# Designing a nanobody against a fungal enoyl-CoA hydratase

The target is a fungal enoyl-CoA hydratase, or possibly one domain of it: MSVPKLETVVITLFKNGVAEIAFNRPKRYNALSPQSYKDWLHALKWAADTNDVKVAVLTGRGKLYTSGQELVLPDPDKKEMQRRRDTTRAVVSAMIQFPKILIGAVNGPSIGFGTTTLALCDVVYAVPEATFTTPFMKLESWVLRKRMRCL

The starting nanobody, numbered sequentially rather than by an antibody scheme: EVQLVESGGGLVEAGGSLRLSCVASGLTFSINSMAWFRQVPGQEREFVSHIGLYSGSTYYADSVKGRFTISRDNAKNAMYLQMNELKPDDTAVYYCAARNFFNRDVTNPELYQFWGQGTQVTVSS

Structure prediction before any mutation:
């Protein structure tokens, strides 16, 4: 079974049915560019759909797991912003719906969206020096207040 | 949302061939697999074939295995059904369907969220 070749994510399928999905922008601290989200989604869907894959493992190449969302300037137009939000939602949905065991293997610092999506894994392993940081409180605070009023 | 449009149906003599097409539009990245179903009036929809959009895995109903080939073109958001060695029993309305779930039960029409309008295939003796 051929393994997808992706720009920002590397996939390794081991003989025992483990598919390793690794963020592969180590020179950019595995920052999540727009292409990173597309590659991540592709890898998740491939792993979910492929019979030879029994378990999927998310990890990072290099020193970090991921530095989180990459700041991309200049700001995208309205249409491109919507595409990026749709892709991000699709990554979350694919992780929630993942039909196999999904493992987070945190090889170093985990920041932002990388940290919050680890909660969607079935099991998370971390090296002793791993750190977990989310600036999510700022953005999550206004979103949570809105959601709480609606609930 | 996802919209599906079928084409390529028609009248063909037994032993002949047809190629059905289904083009998807809208939020197409949200679908995980696509399938063909067919229906004869007065009967339930019958599973024909399924393709996984990311694995490329294919499944066929026993009645069409070896005669029908499902394929897709990701760049065009299109799925195809090549139907060879057609028989009068293949006469039906053929429906394109898509789903956004990873559920393994690909033959159950109730697990498909998006459907086309159907295209008539008629195979004469």
């Amino acid at each position: 079974m051929s393994v997808p070749k992706l720009e920002t994510v590397v996939i390794t399928l081991f003989k025992n049915g483990v598919a390793e999905i690794a963020f592969n922008r180590p020179k950019r601290y595995n920052a999540l560019s727009p292409q990173s989200y597309k590659d991540w989604l592709h890898a998740l869907k491939w792993a979910a759909d492929t019979n030879d894959v029994k378990v999927a493992v998310l990890t990072g190449r290099g020193k970090l797991y991921t530095s989180g969302q990459e700041l991309v300037l200049p700001d995208p137009d309205k249409k491109e912003m919507q595409r990026r939000r749709d892709t991000t939602r699709a990554v979350v949905s694919a992780m929630i719906q993942f039909p196999k065991i999904l493992i987070g293997a945190v090889n170093g610092p985990s920041i932002g969206f990388g940290t919050t999506t680890l909660a969607l894994c079935d099991v998370v392993y971390a090296v002793p020096e791993a750190t977990f940081t989310t600036p999510f409180m700022k953005l999550e605070s206004w979103v949570l207040r809105k959601r709480m009023r609606c609930l | 949302e996802v919209q599906l449009v079928e084409s390529g149906g028609g009248l063909v003599e037994a032993g002949g061939s047809l190629r059905l097409s289904c083009v998807a539009s809208g939020l197409t990245f949200s679908i995980n697999s696509m399938a063909w179903f067919r229906q004869v009036p007065g009967q339930e929809r019958e599973f024909v074939s399924h393709i996984g959009l990311y694995s490329g895995s294919t499944y066929y109903a026993d009645s069409v295995k070896g005669r029908f080939t499902i394929s897709r073109d990701n760049a065009k958001n299109a799925m195809y059904l090549q139907m060879n060695e057609l028989k009068p029993d293949d006469t039906a309305v053929y429906y394109c369907a898509a789903r956004n779930f990873f559920n393994r039960d690909v033959t159950n029409p109730e697990l498909y969220q998006f459907w086309g309008q159907g295209t008539q295939v008629t195979v004469s003796s």

All structures and changes in binding here come from computation, not experiment.

## 1. F29R+I31L+G52F+S57N

What happens when CDR1 and CDR2 change together? The binder's F29 lies against target D86 and A90 and makes a backbone hydrogen bond to target K45. Binder I31 grazes K45, while G52 and S57 graze target D49.

Result: The design ranks higher and becomes the parent sequence. R29 contacts target L41 and the similarly charged K38, F52 rests against D49, and binder S30 gains a backbone hydrogen bond to K45. The new ring may fill space that glycine leaves empty, though no substitution can be credited individually.

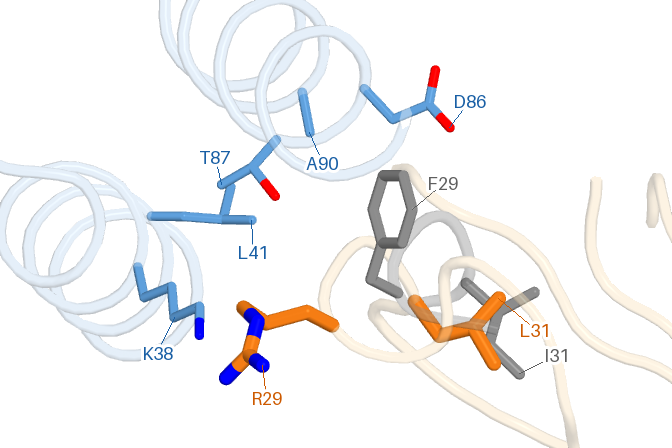
F29R+I31L near target K38, L41, D86 and A90, with old side chains gray, new ones orange and target residues blue. Throughout, dashed lines are the polar contacts of just the one model drawn; some don't hold up in repeat predictions, and the text doesn't count them.

## 2. L27W+S30I+L31K+N32S

How does CDR1 respond to broader change? Binder L27 contacts target D86, S30 bonds to target K45, and L31 and N32 brush that lysine.

Result: Predicted binding is far worse, and no reliable binding arrangement emerges. A lysine near K45 could be repelled, but the other substitutions may matter as much.

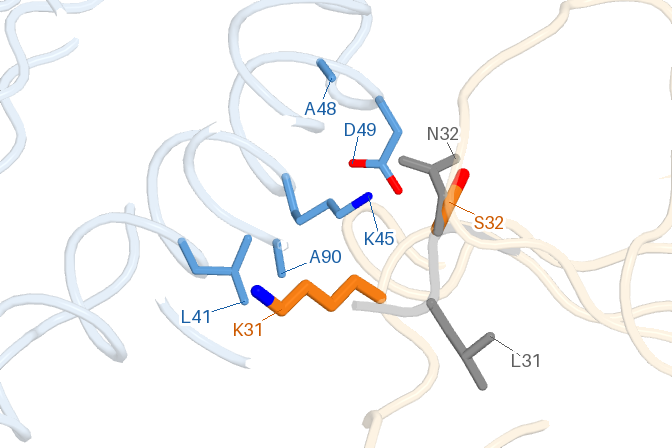
L31K+N32S overlaid on the parent's pose, near target K45, A48 and D49.

## 3. R29L+N32S+F52G+L53I

What if glycine returns to position 52 amid other changes? Binder R29 meets target K38 and L41. F52 leans on target D49, which N32 and L53 only skim.

Result: This design ranks far lower and cannot be placed confidently on the target. Losing the F52 ring is one possible cause.

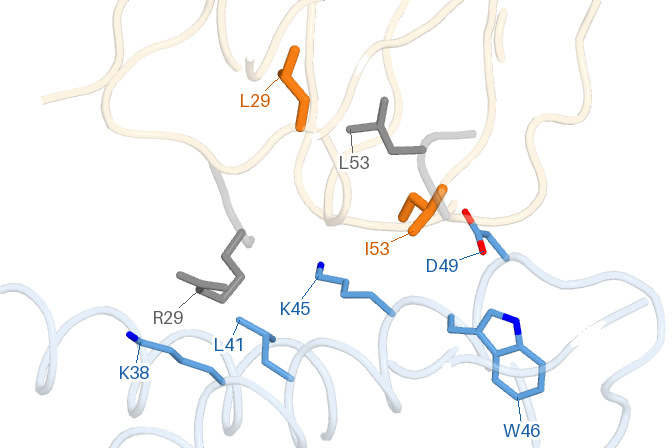
R29L+L53I overlaid on the parent's pose, near target K38, L41 and D49.

## 4. N32D

Does charge matter at binder position 32? The neutral N32 lightly touches target K45, A48 and D49.

Result: The substitution is predicted to be severely damaging, leaving the complex ill defined. Aspartate is close to asparagine in size, so repulsion from D49 is plausible, at least in this parent sequence.

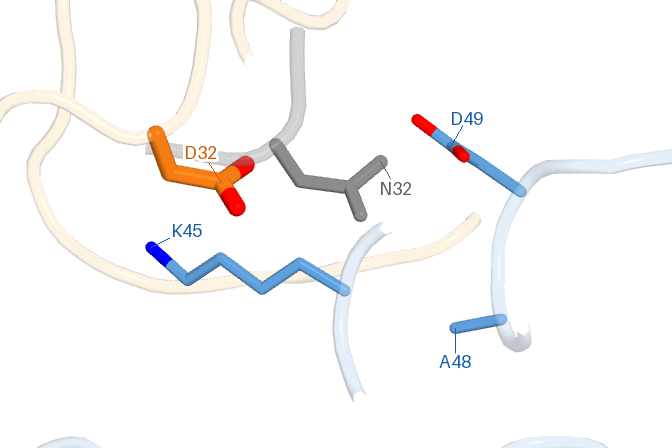
N32D beside target K45, A48 and D49.

## 5. Y54Q

What does glutamine do in place of tyrosine? Binder Y54 nestles against target H42, K45 and W46 and makes a backbone hydrogen bond to D49.

Result: The nanobody is predicted to bind far worse, with no convincing pose. Glutamine can form hydrogen bonds, but it probably cannot replace a broad ring lying against aromatic neighbors and lysine's hydrocarbon stem.

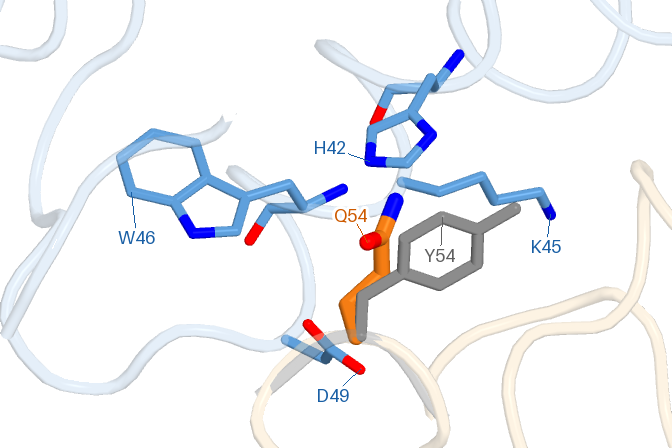
Y54Q overlaid on the parent's pose, near target H42, K45 and W46.

## 6. R29P+Y54N+S55Q+F101Y

What follows from changing all three CDRs? Binder R29 contacts target K38 and L41, and Y54 covers the target's W46 patch. Binder S55 hydrogen-bonds to target D49, while F101 skims target K45 and Q97.

Result: The combination ranks far lower, and its position on the target is uncertain. Removing Y54 is a likely contributor given design 5, and proline may also constrain CDR1.

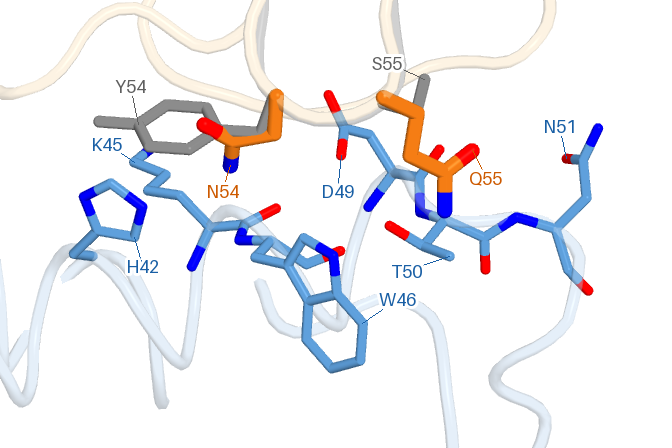
Y54N+S55Q overlaid on the parent's pose, near target H42, W46, D49 and T50.

## 7. N100D

How does an acid fare in CDR3? Binder N100 makes a backbone hydrogen bond to target K45.

Result: N100D is predicted to be tolerated, ranking about the same, and is not carried forward. D100 keeps the bond, as might be expected of a contact made through the main chain.

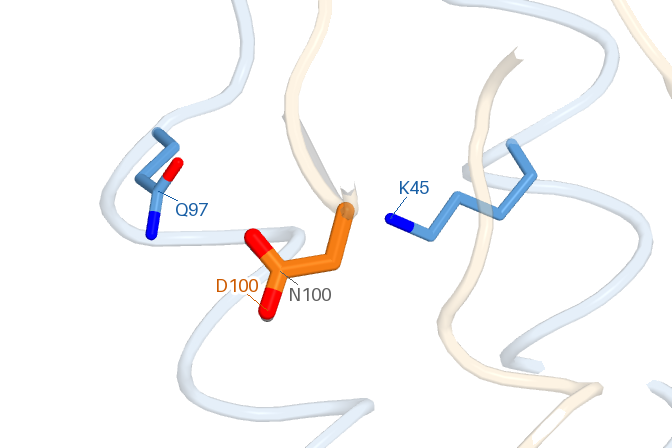
N100D beside target K45 and Q97.

## 8. L27M+R29F+N32D+N103G

What does N32D do in different company? Binder L27 touches target D86, R29 sits by target K38 and L41, and N32 brushes target K45, A48 and D49. Binder N103 has no consistent contact.

Result: The set is predicted to be advantageous and becomes the parent sequence. M27 stays against D86, while F29 settles on target D86, T87 and A90. Binder F29 and L31 gain backbone hydrogen bonds to K45, and N57 bonds to the D49 backbone, although Y54, S55 and N100 lose backbone bonds.

Removing arginine from beside K38 may relieve repulsion. D32 sits near the like-charged D49, however, and the contacts do not explain why it is accommodated here but not in design 4.

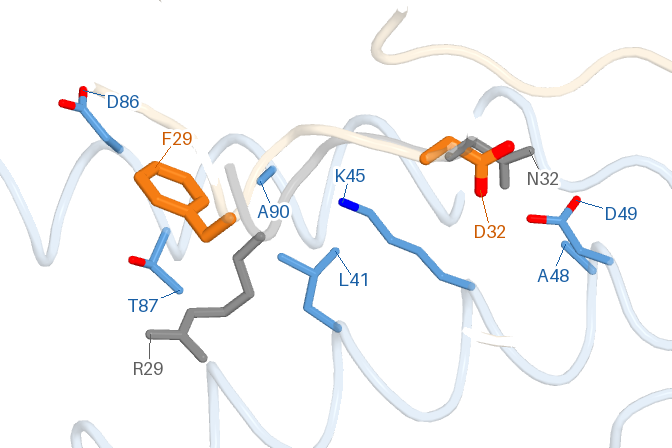
R29F+N32D near target K45, D49, D86, T87 and A90.

## 9. S30R+Y54T+S55Q+F102Q

What if two aromatic residues turn polar? Binder F102 spans target K45, A48, A94, Q97, F98 and P99, and Y54 covers target H42, K45 and W46. Binder S30 and S55 bond to target K45 and D49, respectively.

Result: The design ranks far below the parent sequence, with no dependable model of the complex. Losing both rings probably sacrifices much of the nonpolar contact.

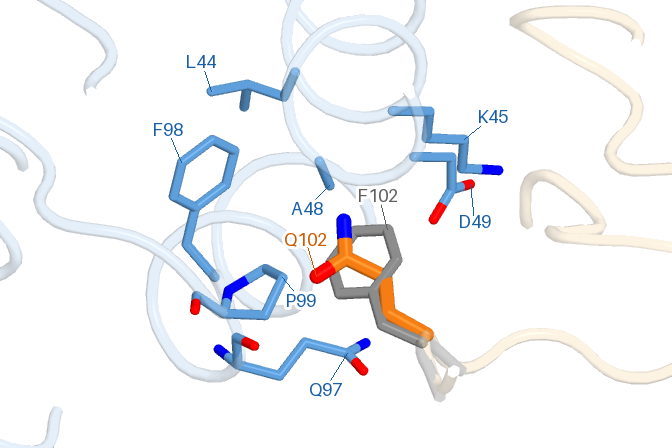
F102Q overlaid on the parent's pose, near target A48, Q97, F98 and P99.

## 10. F52K

How does a positive charge compare with a ring? Binder F52 lies against the negatively charged target D49.

Result: Lysine is predicted to bind worse. K52 forms a salt bridge with D49, but binder F29 and L31 lose their bonds to target K45, and S55 loses its bond to the D49 backbone. The charge pair apparently does not make up for the disturbance around it.

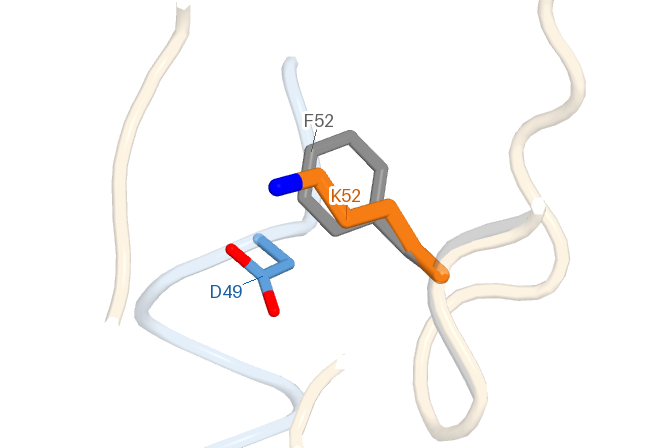
F52K beside target D49.

## 11. F52G

What about no side chain at all? This substitution removes the binder's F52 ring from target D49.

Result: Glycine ranks far lower. It hardly reaches D49, and the same hydrogen bonds disappear as with lysine, although binder S55 gains a different one to D49. Bulk at position 52 seems to help seat the loops, with phenylalanine doing so better than flexible lysine.

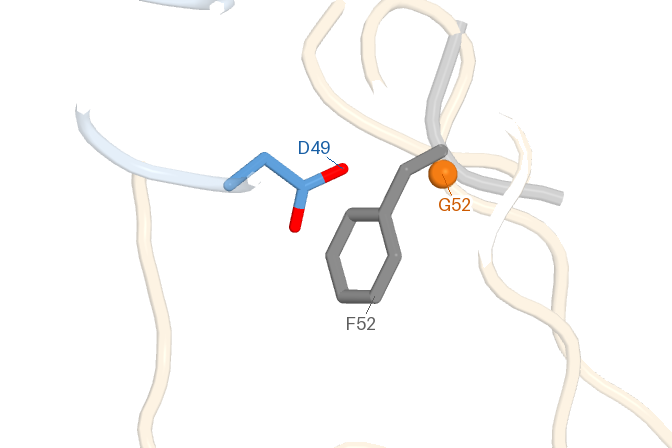
F52G beside target D49.

## 12. S30R+Y54E+S55T+F102Y

How do other replacements behave at the positions from design 9? Binder S30 and S55 bond to target K45 and D49, Y54 meets the target's W46 patch, and F102 covers the patch around target A94.

Result: These substitutions are predicted to be highly damaging, and no clear pose is found. Position 102 stays aromatic, but the missing ring at 54 or an arginine near K45 could explain the drop.

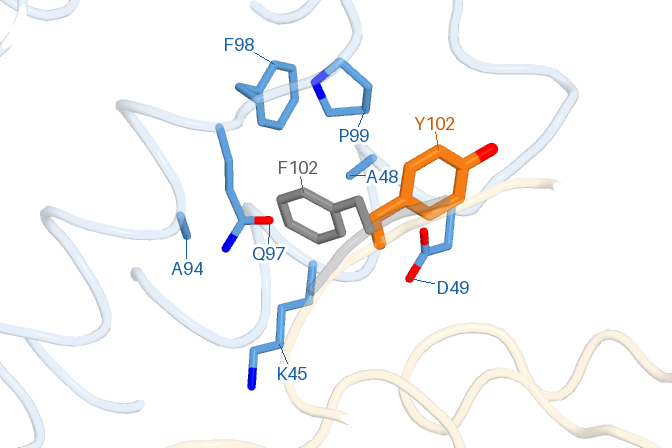
F102Y overlaid on the parent's pose, near target A48, A94, Q97 and P99.

## 13. S30Y+L31D+S55N+F101T

What comes of swapping several hydrogen-bonding residues? Binder S30 and L31 make backbone bonds to target K45, S55 bonds to the target's D49 backbone, and F101 grazes target Q97.

Result: Far worse binding is predicted. Without a trustworthy structure, the contacts cannot show which substitution is responsible.

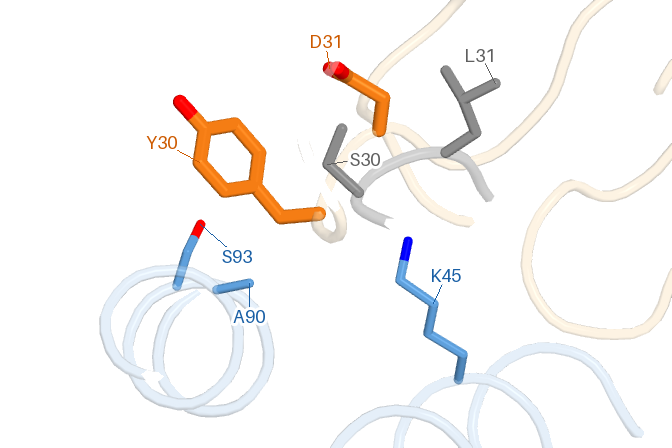
S30Y+L31D near target K45, A90 and S93.

## 14. S30D

What does a negative charge do at position 30? Binder S30 meets target K45 through a backbone hydrogen bond.

Result: The design is predicted to bind better and becomes the parent sequence. D30 keeps that bond and adds a salt bridge with K45, while binder F29 and L31 lose their backbone bonds to it. The charge pair probably outweighs those losses.

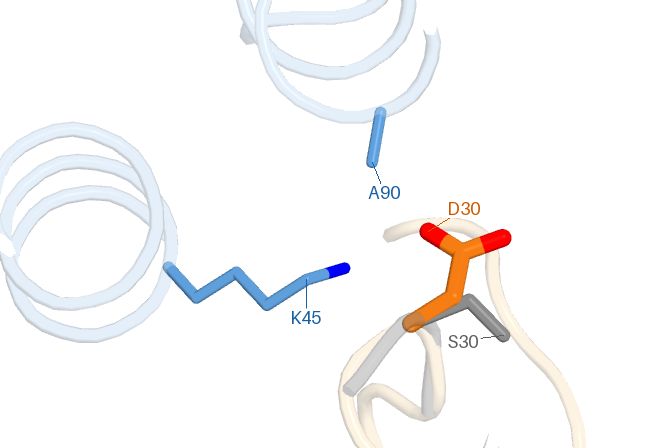
S30D beside target K45 and A90.

## 15. F29I+D32H+Y54N+N57Q

What if rings and polar groups are redistributed? Binder F29 contacts target L41, D86 and T87, and Y54 contacts target H42, K45 and W46. Binder D32 sits near target D49, whose backbone bonds to binder N57.

Result: It ranks far lower. H32 rests on D49 and Q57 bonds to the target's N51 backbone, but I29 loses D86 and N54 loses H42. Binder D30 also switches its salt bridge from K45 to target R89. The new contacts seemingly cannot offset the lost rings and K45 pairing.

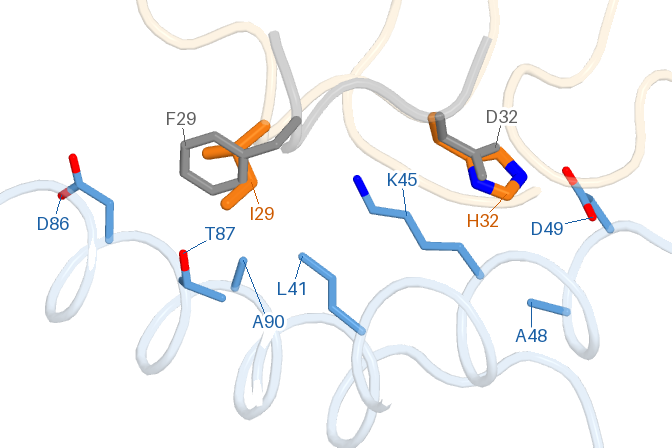
F29I+D32H near target L41, K45, D49, D86 and T87.

## 16. S55N

Does size matter at position 55? Binder S55 tucks against target D49 and T50 and hydrogen-bonds to the D49 backbone.

Result: Asparagine is predicted to be very damaging, with no well-defined pose. Serine's short reach may suit a bond that the longer amide cannot make without moving the loop.

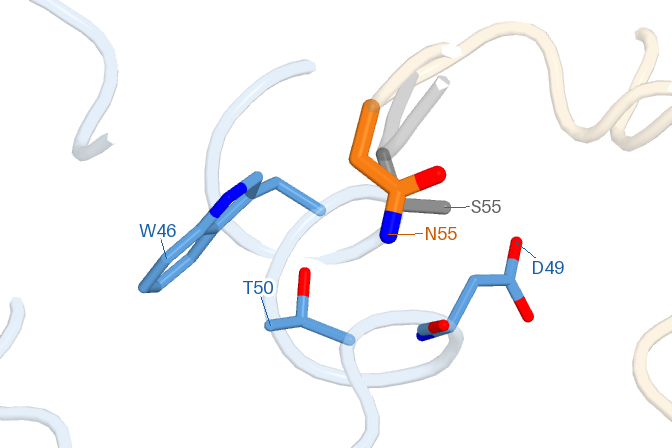
S55N overlaid on the parent's pose, near target W46, D49 and T50.

## What this target wants from a binder

Design 14 is the best overall, ranking far higher than the start, although its predicted interface is only moderately confident. It carries L27M+S30D+I31L+N32D+G52F+S57N+N103G.

Final sequence: EVQLVESGGGLVEAGGSLRLSCVASGMTFDLDSMAWFRQVPGQEREFVSHIFLYSGNTYYADSVKGRFTISRDNAKNAMYLQMNELKPDDTAVYYCAARNFFGRDVTNPELYQFWGQGTQVTVSS

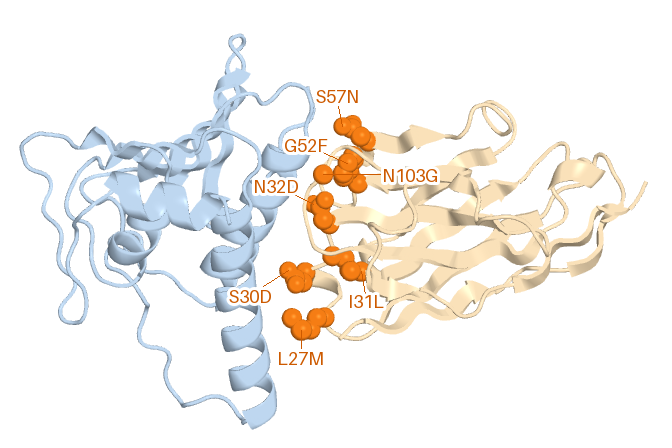
The final complex, with the target pale blue, the binder pale orange and side chains that differ from the start as orange spheres.

The predictions favor aromatic contact and well-placed polar groups around the target helix bearing K45 and D49. Single substitutions give the clearest support: the binder does best with an acid at 30 to pair with K45, phenylalanine at 52 against D49, tyrosine at 54 over target H42 and W46, and a small serine at 55 to reach the D49 backbone.

Two more binder rings extend the modelled interface: F29 against target L41, D86 and T87, and F102 on the largely nonpolar patch around target A48, A94, F98 and P99. Neither is changed alone, so their importance is less certain. Binder N57 and R104 add hydrogen bonds to target D49 and N51, respectively.

The predictions disfavor removing the rings at 52 and 54 or enlarging position 55. Charge depends on context: a new salt bridge accompanies a gain at 30 but a loss at 52, and aspartate at 32 is accommodated only alongside other substitutions.